# Shaping a minibinder against a flavin reductase-like domain

A leucine projecting from a β-strand marked this site on a flavin reductase-like domain-containing protein from a Gammaproteobacteria bacterium. A 79-residue minibinder laid its first two helices over it. All structures and outcomes here were computed, so each verdict reflects a prediction about the interface and not a measured affinity.

Target: MDMIICRNMDPDPVNKEFLRAMRGITSTVTVLSARDGESKEAMTATSVASLSLDPPKMLVCINHEATIHNIMKEGLGFCINILSVGQEGLADVCSVKEREEQRFLEGSWSEFEGIPYNEESQSNMFCNCIKTIEHTTHTIYLGEIIKVFNQGSFKPLLYKDGNYLA

Starting binder: QVSEEIEEIVEEVMDNGVEPNQPVNVFEVLLKSFPSDEDKQELFDLFVEAVKKSGPPNAEEITRELKDRYEELKREEQQ

Co-folded model of the target and the binder:
Amino acid sequence: MDMIICRNMDPDPVNKEFLRAMRGITSTVTVLSARDGESKEAMTATSVASLSLDPPKMLVCINHEATIHNIMKEGLGFCINILSVGQEGLADVCSVKEREEQRFLEGSWSEFEGIPYNEESQSNMFCNCIKTIEHTTHTIYLGEIIKVFNQGSFKPLLYKDGNYLA
Amino acid sequence: QVSEEIEEIVEEVMDNGVEPNQPVNVFEVLLKSFPSDEDKQELFDLFVEAVKKSGPPNAEEITRELKDRYEELKREEQQ
């Protein structure tokens, strides 16, 4: 709680918080989360990259078989949750299609302007989906960053060569 | 066939990139959407040409990393 309050004491520009979140995005484990009406979805994502700084934008590529694809569309808000060390369980639950009902039961979830996010994550990058580009088995989503929350300490969950790293 | 929308993404990452490796990371993410070897090669050529036209200080390193990531992905898909 106090760390979250400290993150909000200085109304940092979105670009400043975006750069802080991007420090370790390569090799980090992320979870995408979104809600459209009563439908909430979350999914461990490995195809995430920054696209631009000004304005800050992210690029996400999602396989059509992932259930979050069914709600993602232009105008929908979504969150890229950069996971913290200790969130391996959440990453595992969000990577297995058969455990979809358990995803929002893992850890502490909240909402920012209707967008679900995990409070325990290293960073939460809130995006507005500004463009979709369908291509065969995947759709590419462009997200413009509207808000970023960062933890005070930097302990992101890393994944490399099939293993979580401490 | 690389679409105009993809070309716009490539131009944007070259003009507005945050980090030196950003084009490589975007390339890797986009490459997963391209099923054929011909389309993958076209995407690779587009990124290499865009790096050359943009002329960043680390152009040689970016080009090398693009090639390394492309070769790595090809090996992974053949297994």

Each variant was made from the current lead, initially the starting binder, and compared with it. Mutations always refer to the binder.

## 1. Ile9Val

Ile9, in helix 1, rested against target Leu59, Ile133 and Leu142. Following Ile9Val, the complex showed essentially unchanged predicted binding, and the mutation was not kept. Valine only grazed target Leu51, Leu59 and Ile133, so a looser hydrophobic fit seemed tolerable.

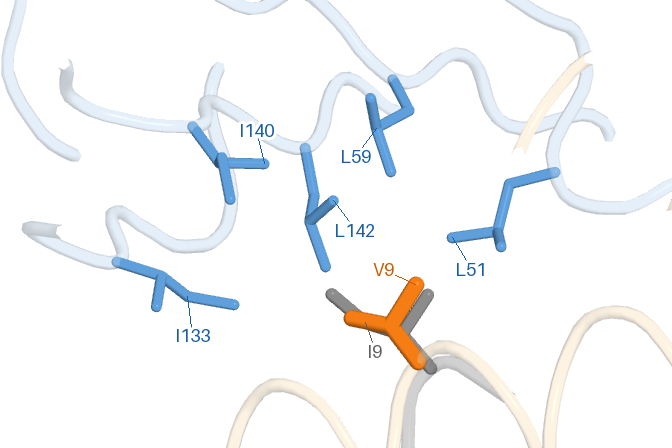
Ile9Val near target Leu59, Ile133 and Leu142, with the old side chain gray, the new one orange and target residues blue. Here and below, any dashes link polar atoms that lie close in one sampled model; a bond that most other predictions lack is treated as absent in the text.

## 2. Gly17Ala + Val29Ile + Lys32Asn

Loop residue Gly17 brushed target Leu51. In helix 2, Val29 covered target Ser47, Val48, Ala49 and Leu59, while Lys32 skimmed target Thr46, Ser47 and His138. With these mutations, modelled binding came out about equal to that of the current lead, which stayed. Ile29 retained all but the Leu59 contact. Ala17 and Asn32 made no lasting contact, suggesting that their predecessors had contributed little.

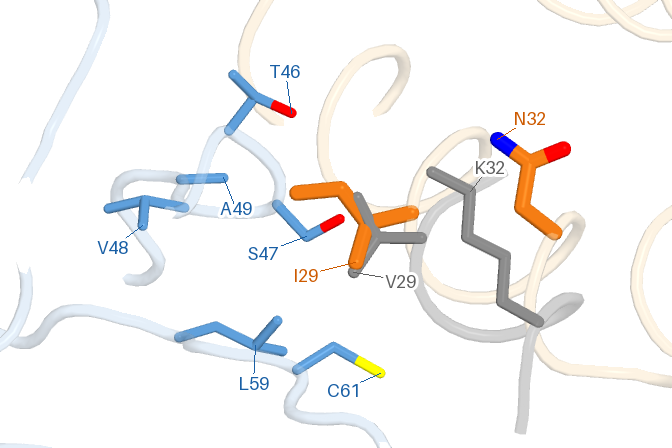
Val29Ile + Lys32Asn beside target Thr46, Ser47, Val48 and Ala49.

## 3. Val29Phe

Val29 lay against target residues 47–49 and Leu59. Binding-wise, the Val29Phe variant was predicted to be about the same, and was set aside. The ring also reached target Val60, Cys61 and Ile140, but binder Leu30 lost its packing against target Leu59 and Ile140. Gain and loss may have cancelled.

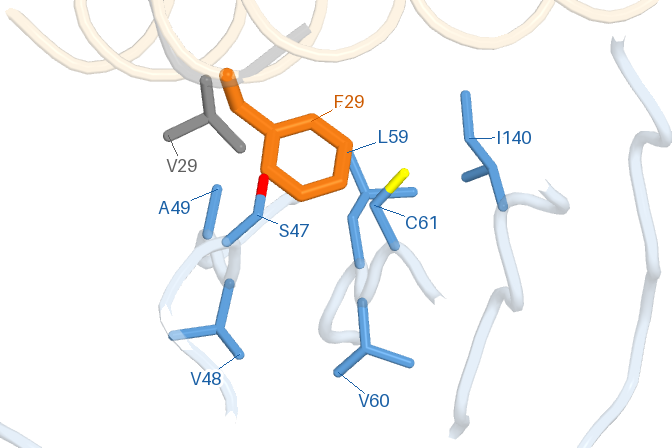
Val29Phe near target Leu59, Cys61 and Ile140, with the old binder superposed on the new pose.

## 4. Phe34Gln

Phe34, in the loop after helix 2, lightly touched target His135. Following Phe34Gln, computed binding was effectively unchanged, and the current lead stood. Glutamine met the histidine just as lightly, so the aromatic ring was probably doing little in this pose.

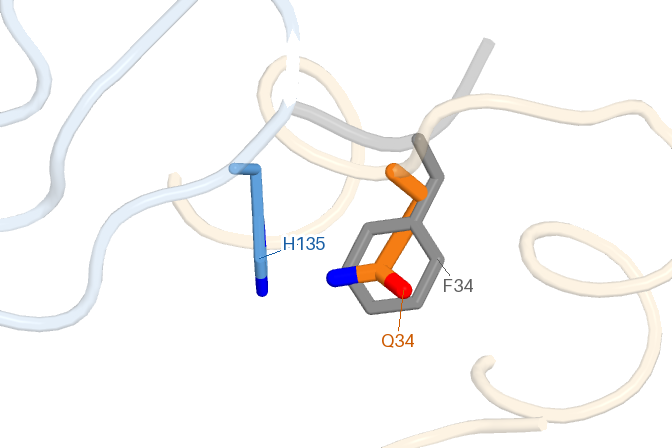
Phe34Gln beside target His135.

## 5. Glu12His + Val29Lys + Leu30Val

Glu12, in helix 1, contacted target Leu51 and Ser52 and formed a salt bridge with Lys57. Val29 covered target residues 47–49 and Leu59, and neighbouring Leu30 met target Leu59 and Ile140. With these mutations, predicted binding came out far weaker than for the current lead, and they were dropped. No reliable pose emerged. Burying a lysine's charge against nonpolar side chains was a plausible cause, though not an isolated one.

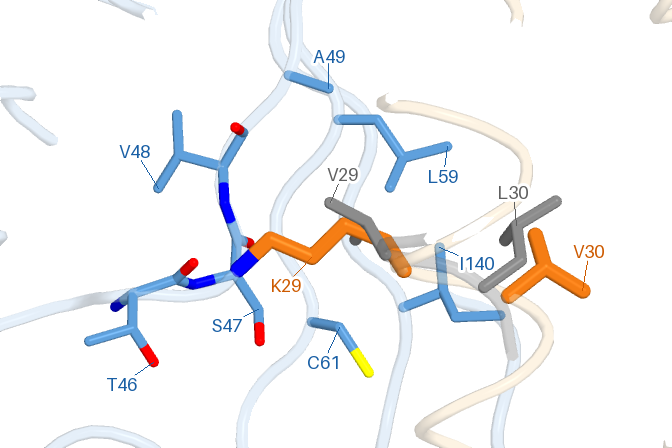
Val29Lys + Leu30Val placed on the earlier pose, near target Val48, Leu59 and Ile140.

## 6. Val18Leu

Val18, in the loop between the first two helices, leaned on target Leu53. In predicted binding, the Val18Leu variant was essentially unchanged, and it was not adopted. Leucine kept the same partner, its extra carbon apparently adding little.

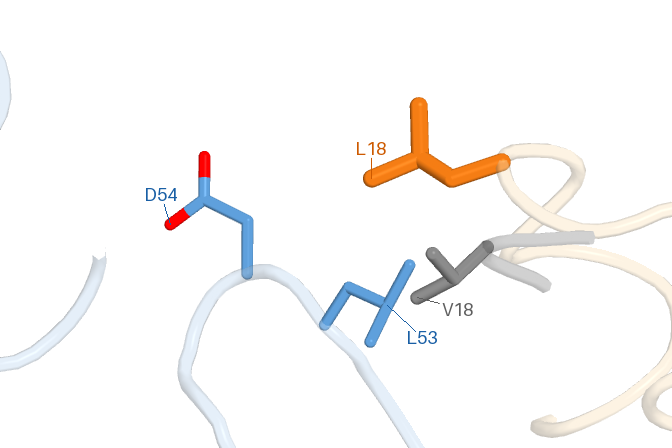
Val18Leu near target Leu53 and Asp54, with the old binder superposed on the new pose.

## 7. Glu12Ala + Gln22Leu + Val26Gln

Glu12 paired with target Lys57. In helix 2, Gln22 hydrogen-bonded to target Ser50 and the backbone of Ser50 and Leu51, while Val26 grazed target Ala49, Ser50 and Leu59. Following these mutations, the complex showed severely impaired predicted binding, and the variant was discarded. The binder could not be placed with confidence. A leucine side chain cannot form hydrogen bonds, and Gln26 would bring polarity near target Leu59; either may have contributed.

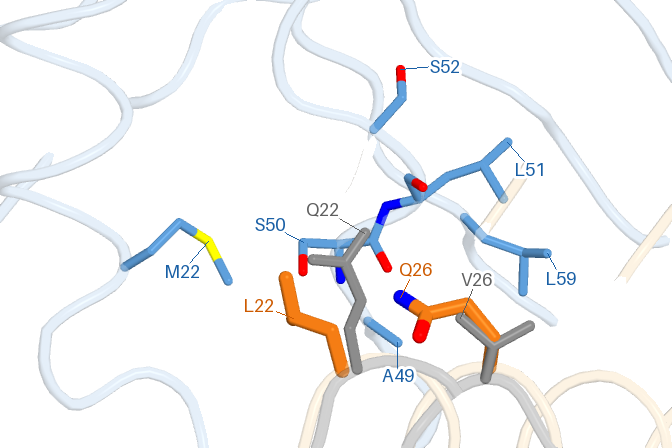
Gln22Leu + Val26Gln placed on the earlier pose, near target Ser50, Leu51 and Leu59.

## 8. Ile9Lys + Asn25Arg

Ile9 sat among target Leu59, Ile133 and Leu142, and Asn25, in helix 2, brushed target Thr26 and Ala49. With this pair, computed binding came out far weaker, leaving the current lead in place. The pose was uncertain. Lysine in a hydrophobic patch that had accepted valine was the likelier problem, but the arginine could not be excluded.

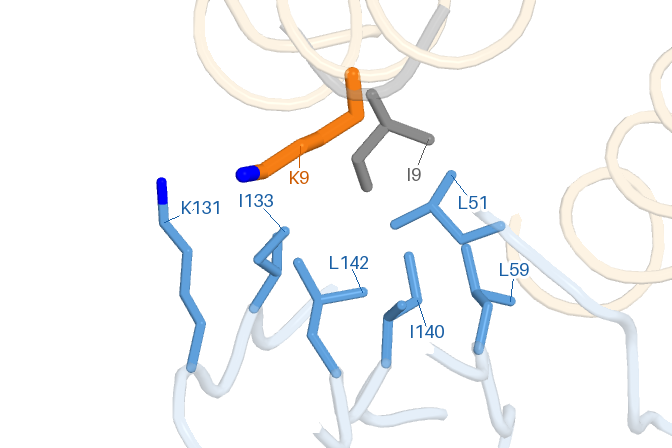
Ile9Lys placed on the earlier pose, among target Leu59, Ile133 and Leu142.

## 9. Leu30Glu + Ser33Pro

Leu30 contacted target Leu59 and Ile140, and Ser33, at the end of helix 2, met target His138. Binding-wise, this variant was predicted to be greatly impaired, and was rejected. It gave no trustworthy pose. Glutamate may have been costly to bury, and proline, lacking a backbone NH, may have distorted the helix.

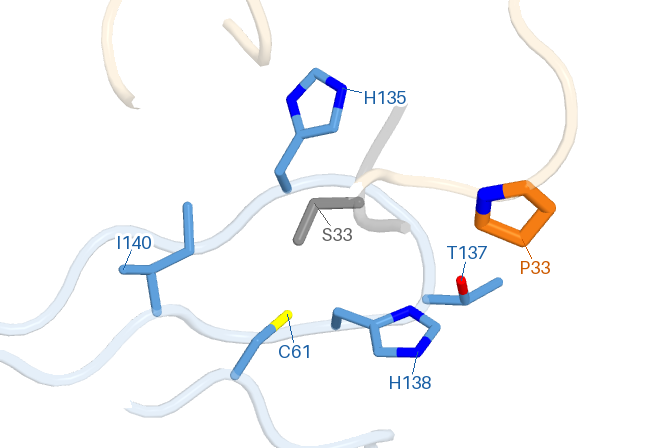
Ser33Pro placed on the earlier pose, near target Cys61, His135 and His138.

## 10. Leu30Met

Leu30 again began against target Leu59 and Ile140. Following Leu30Met, the complex showed about the same modelled binding, so leucine stayed. Methionine kept both partners, suggesting that nonpolar character mattered more here than exact shape.

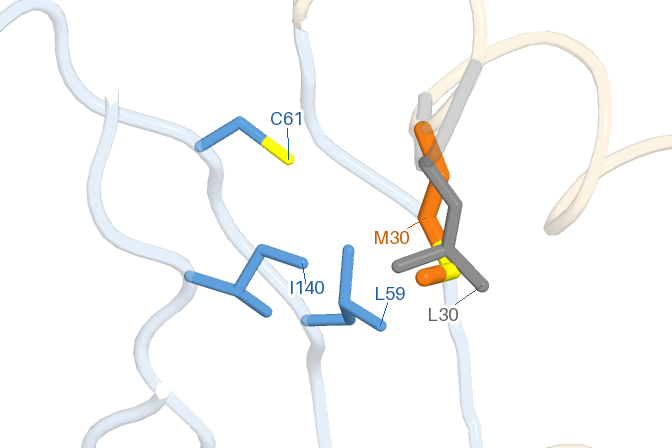
Leu30Met beside target Leu59, Cys61 and Ile140.

## 11. Ser33Glu + Phe34Leu

Ser33 rested on target His138, and Phe34 skimmed target His135. With these mutations, predicted binding came out weaker than for the current lead, and neither was kept. Yet Glu33 hydrogen-bonded to target Ser47 and His138 and touched Cys61, while Leu34 settled against target His135. These contacts did not explain the loss; stripping water from the carboxylate perhaps cost more than they repaid.

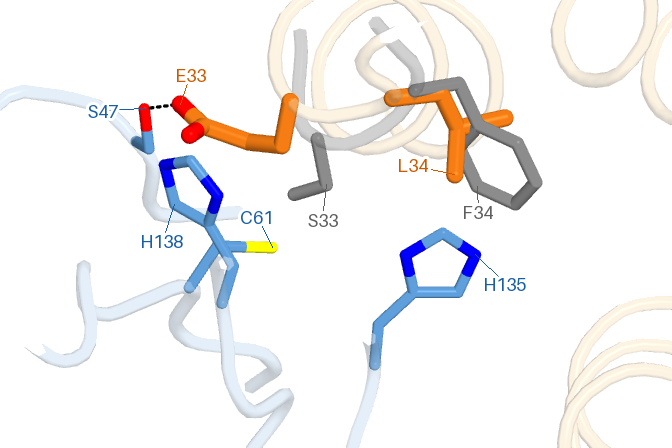
Ser33Glu + Phe34Leu near target Ser47, His135 and His138, with the old binder superposed on the new pose.

## 12. Ser33Trp

Ser33, next to target His138, was now changed alone. In computed binding, the Ser33Trp variant was impaired, and it was dropped. Tryptophan reached target Cys61, His135, His138 and Ile140, but the binder shifted and its Gln22 lost a hydrogen bond to the target's Ser50 backbone. The ring was probably too bulky for the original seating.

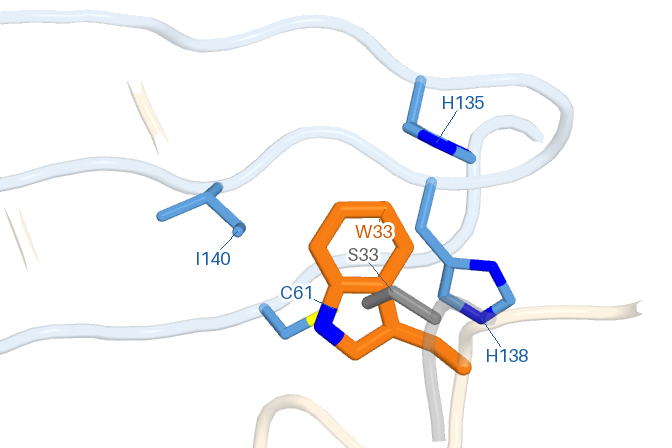
Ser33Trp near target Cys61, His135, His138 and Ile140, with the old binder superposed on the new pose.

## 13. Asn16Asp + Val18Ile

Asn16, ending helix 1, touched target Ser52 and shared a backbone hydrogen bond with target Leu53, which Val18 also contacted. Following these mutations, predicted binding was about unchanged, and the current lead remained. Asp16 added a hydrogen bond to the target's Asp54 backbone, and Ile18 extended to target Phe18, Leu19, Met22 and Ser50. Binder Gln22 lost its bond to the Ser50 backbone, possibly offsetting these gains.

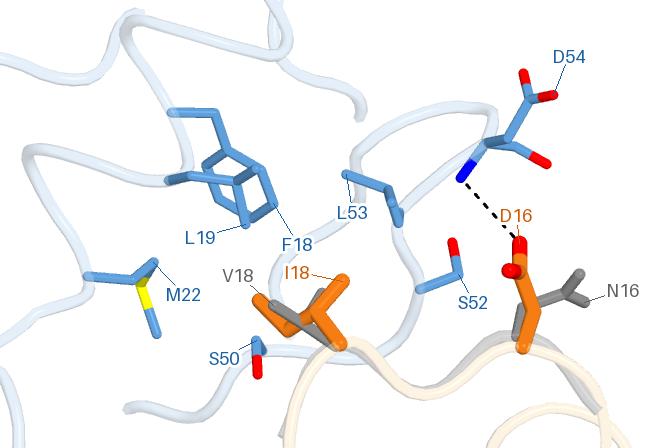
Asn16Asp + Val18Ile near target Phe18, Met22, Leu53 and Asp54.

## 14. Val13Ala

Val13, in helix 1, made glancing contact with target Leu51. With Val13Ala, modelled binding came out stronger, and this variant became the current lead. Alanine still only grazed Leu51, but binder Ile6 now met target His135, and binder Val18 reached target Phe18 and Met22. The smaller side chain may have let the binder settle more favorably, although its Gln22 lost the bond to the target's Ser50 backbone.

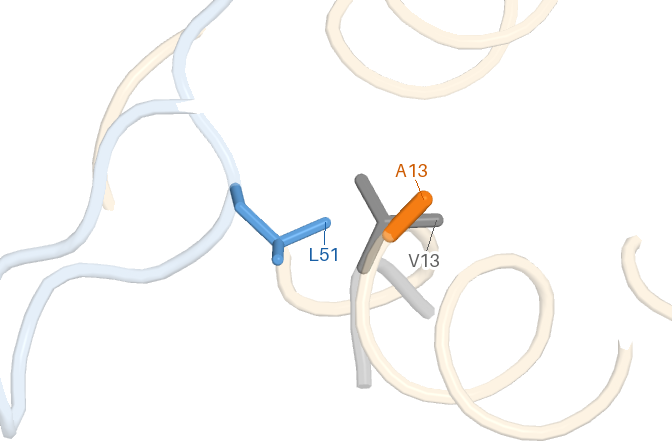
Val13Ala beside target Leu51.

## 15. Glu12Ile + Glu19Gln + Leu30Ile

In the current lead, Glu12 touched target Leu51, hydrogen-bonded to Ser52 and paired with Lys57. Loop residue Glu19 contacted target Met22 and hydrogen-bonded to Ser50, while Leu30 met target Leu59 and Ile140. Binding-wise, this variant was predicted to be improved, and all three mutations were carried forward.

Ile12 kept only target Leu51, Gln19 made no persistent contact, and Ile30 retained leucine's partners. The pose shifted, bringing binder Val2 onto target His135 and restoring the bond from binder Gln22 to the target's Ser50 backbone. Reseating may explain the gain, which no single mutation could claim. The salt bridge to target Lys57 was evidently dispensable here.

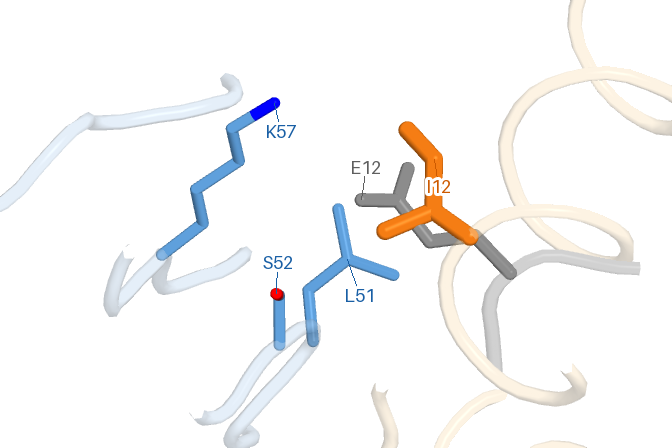
Glu12Ile near target Leu51, Ser52 and Lys57.

## 16. Val2Leu + Ser33Ala

Val2, early in helix 1, rested on target His135. Ser33 touched target Cys61 and hydrogen-bonded to target Ser47 and, through its own backbone, His138. Following these mutations, the complex showed improved predicted binding, and both were kept. Leu2 stayed on His135, Ala33 retained the Cys61 and His138 contacts, and binder Phe34 gained target Ile140. A larger group at position 2, a small nonpolar one at 33, or both may have improved the fit.

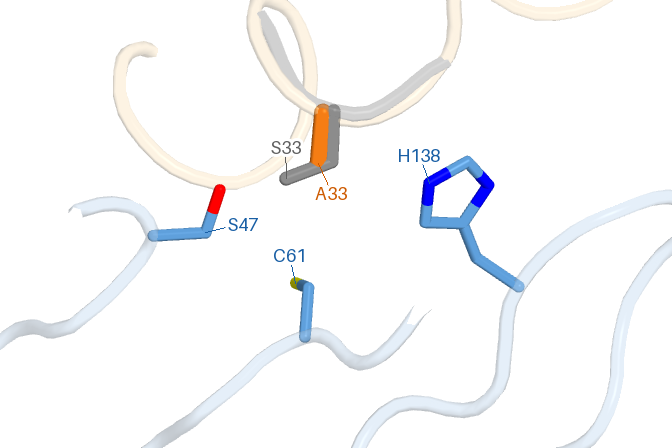
Ser33Ala near target Ser47, Cys61 and His138.

## What the target wanted

Variant 16 was the best overall, with far better predicted binding than the start. It carried Val2Leu + Glu12Ile + Val13Ala + Glu19Gln + Leu30Ile + Ser33Ala.

Final binder: QLSEEIEEIVEIAMDNGVQPNQPVNVFEVILKAFPSDEDKQELFDLFVEAVKKSGPPNAEEITRELKDRYEELKREEQQ

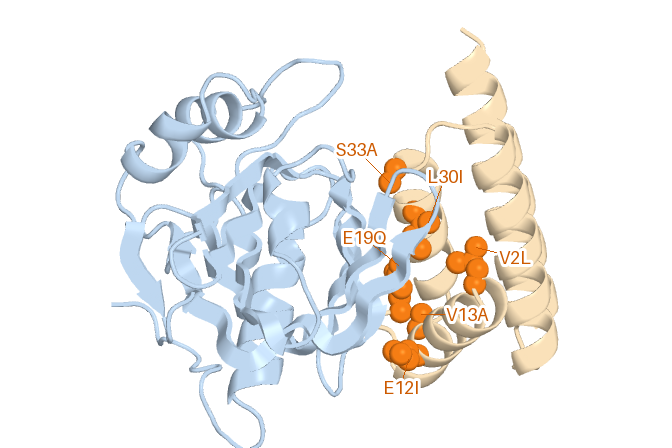
The final complex, with the target pale blue, the binder pale orange and side chains that differ from the start as orange spheres.

The predictions favored a hydrophobic binder face across the target's strands: Ile9 against target Leu59, Ile133 and Leu142; Ile30 against target Leu59 and Ile140; Val29 over target residues 47–49; and Ile12 on target Leu51. Positions 9, 29 and 30 each tolerated other nonpolar side chains. Binder Leu2 and Phe34 extended this face to target His135.

Polar contacts surrounded it. Binder Asn16 and Gln22 hydrogen-bonded to the target backbone at Leu53 and Ser50, respectively, while binder Glu8, Asp39 and Glu42 engaged target Lys131, Thr136 and His135, in that order.

The predictions also favored small side chains at binder positions 13 and 33, although only Val13Ala showed its benefit in isolation. They argued against bulk at 33 and, less certainly because the mutations came in groups, against charge at 9, 29 or 30, a nonpolar residue at 22, and proline or glutamate at 33.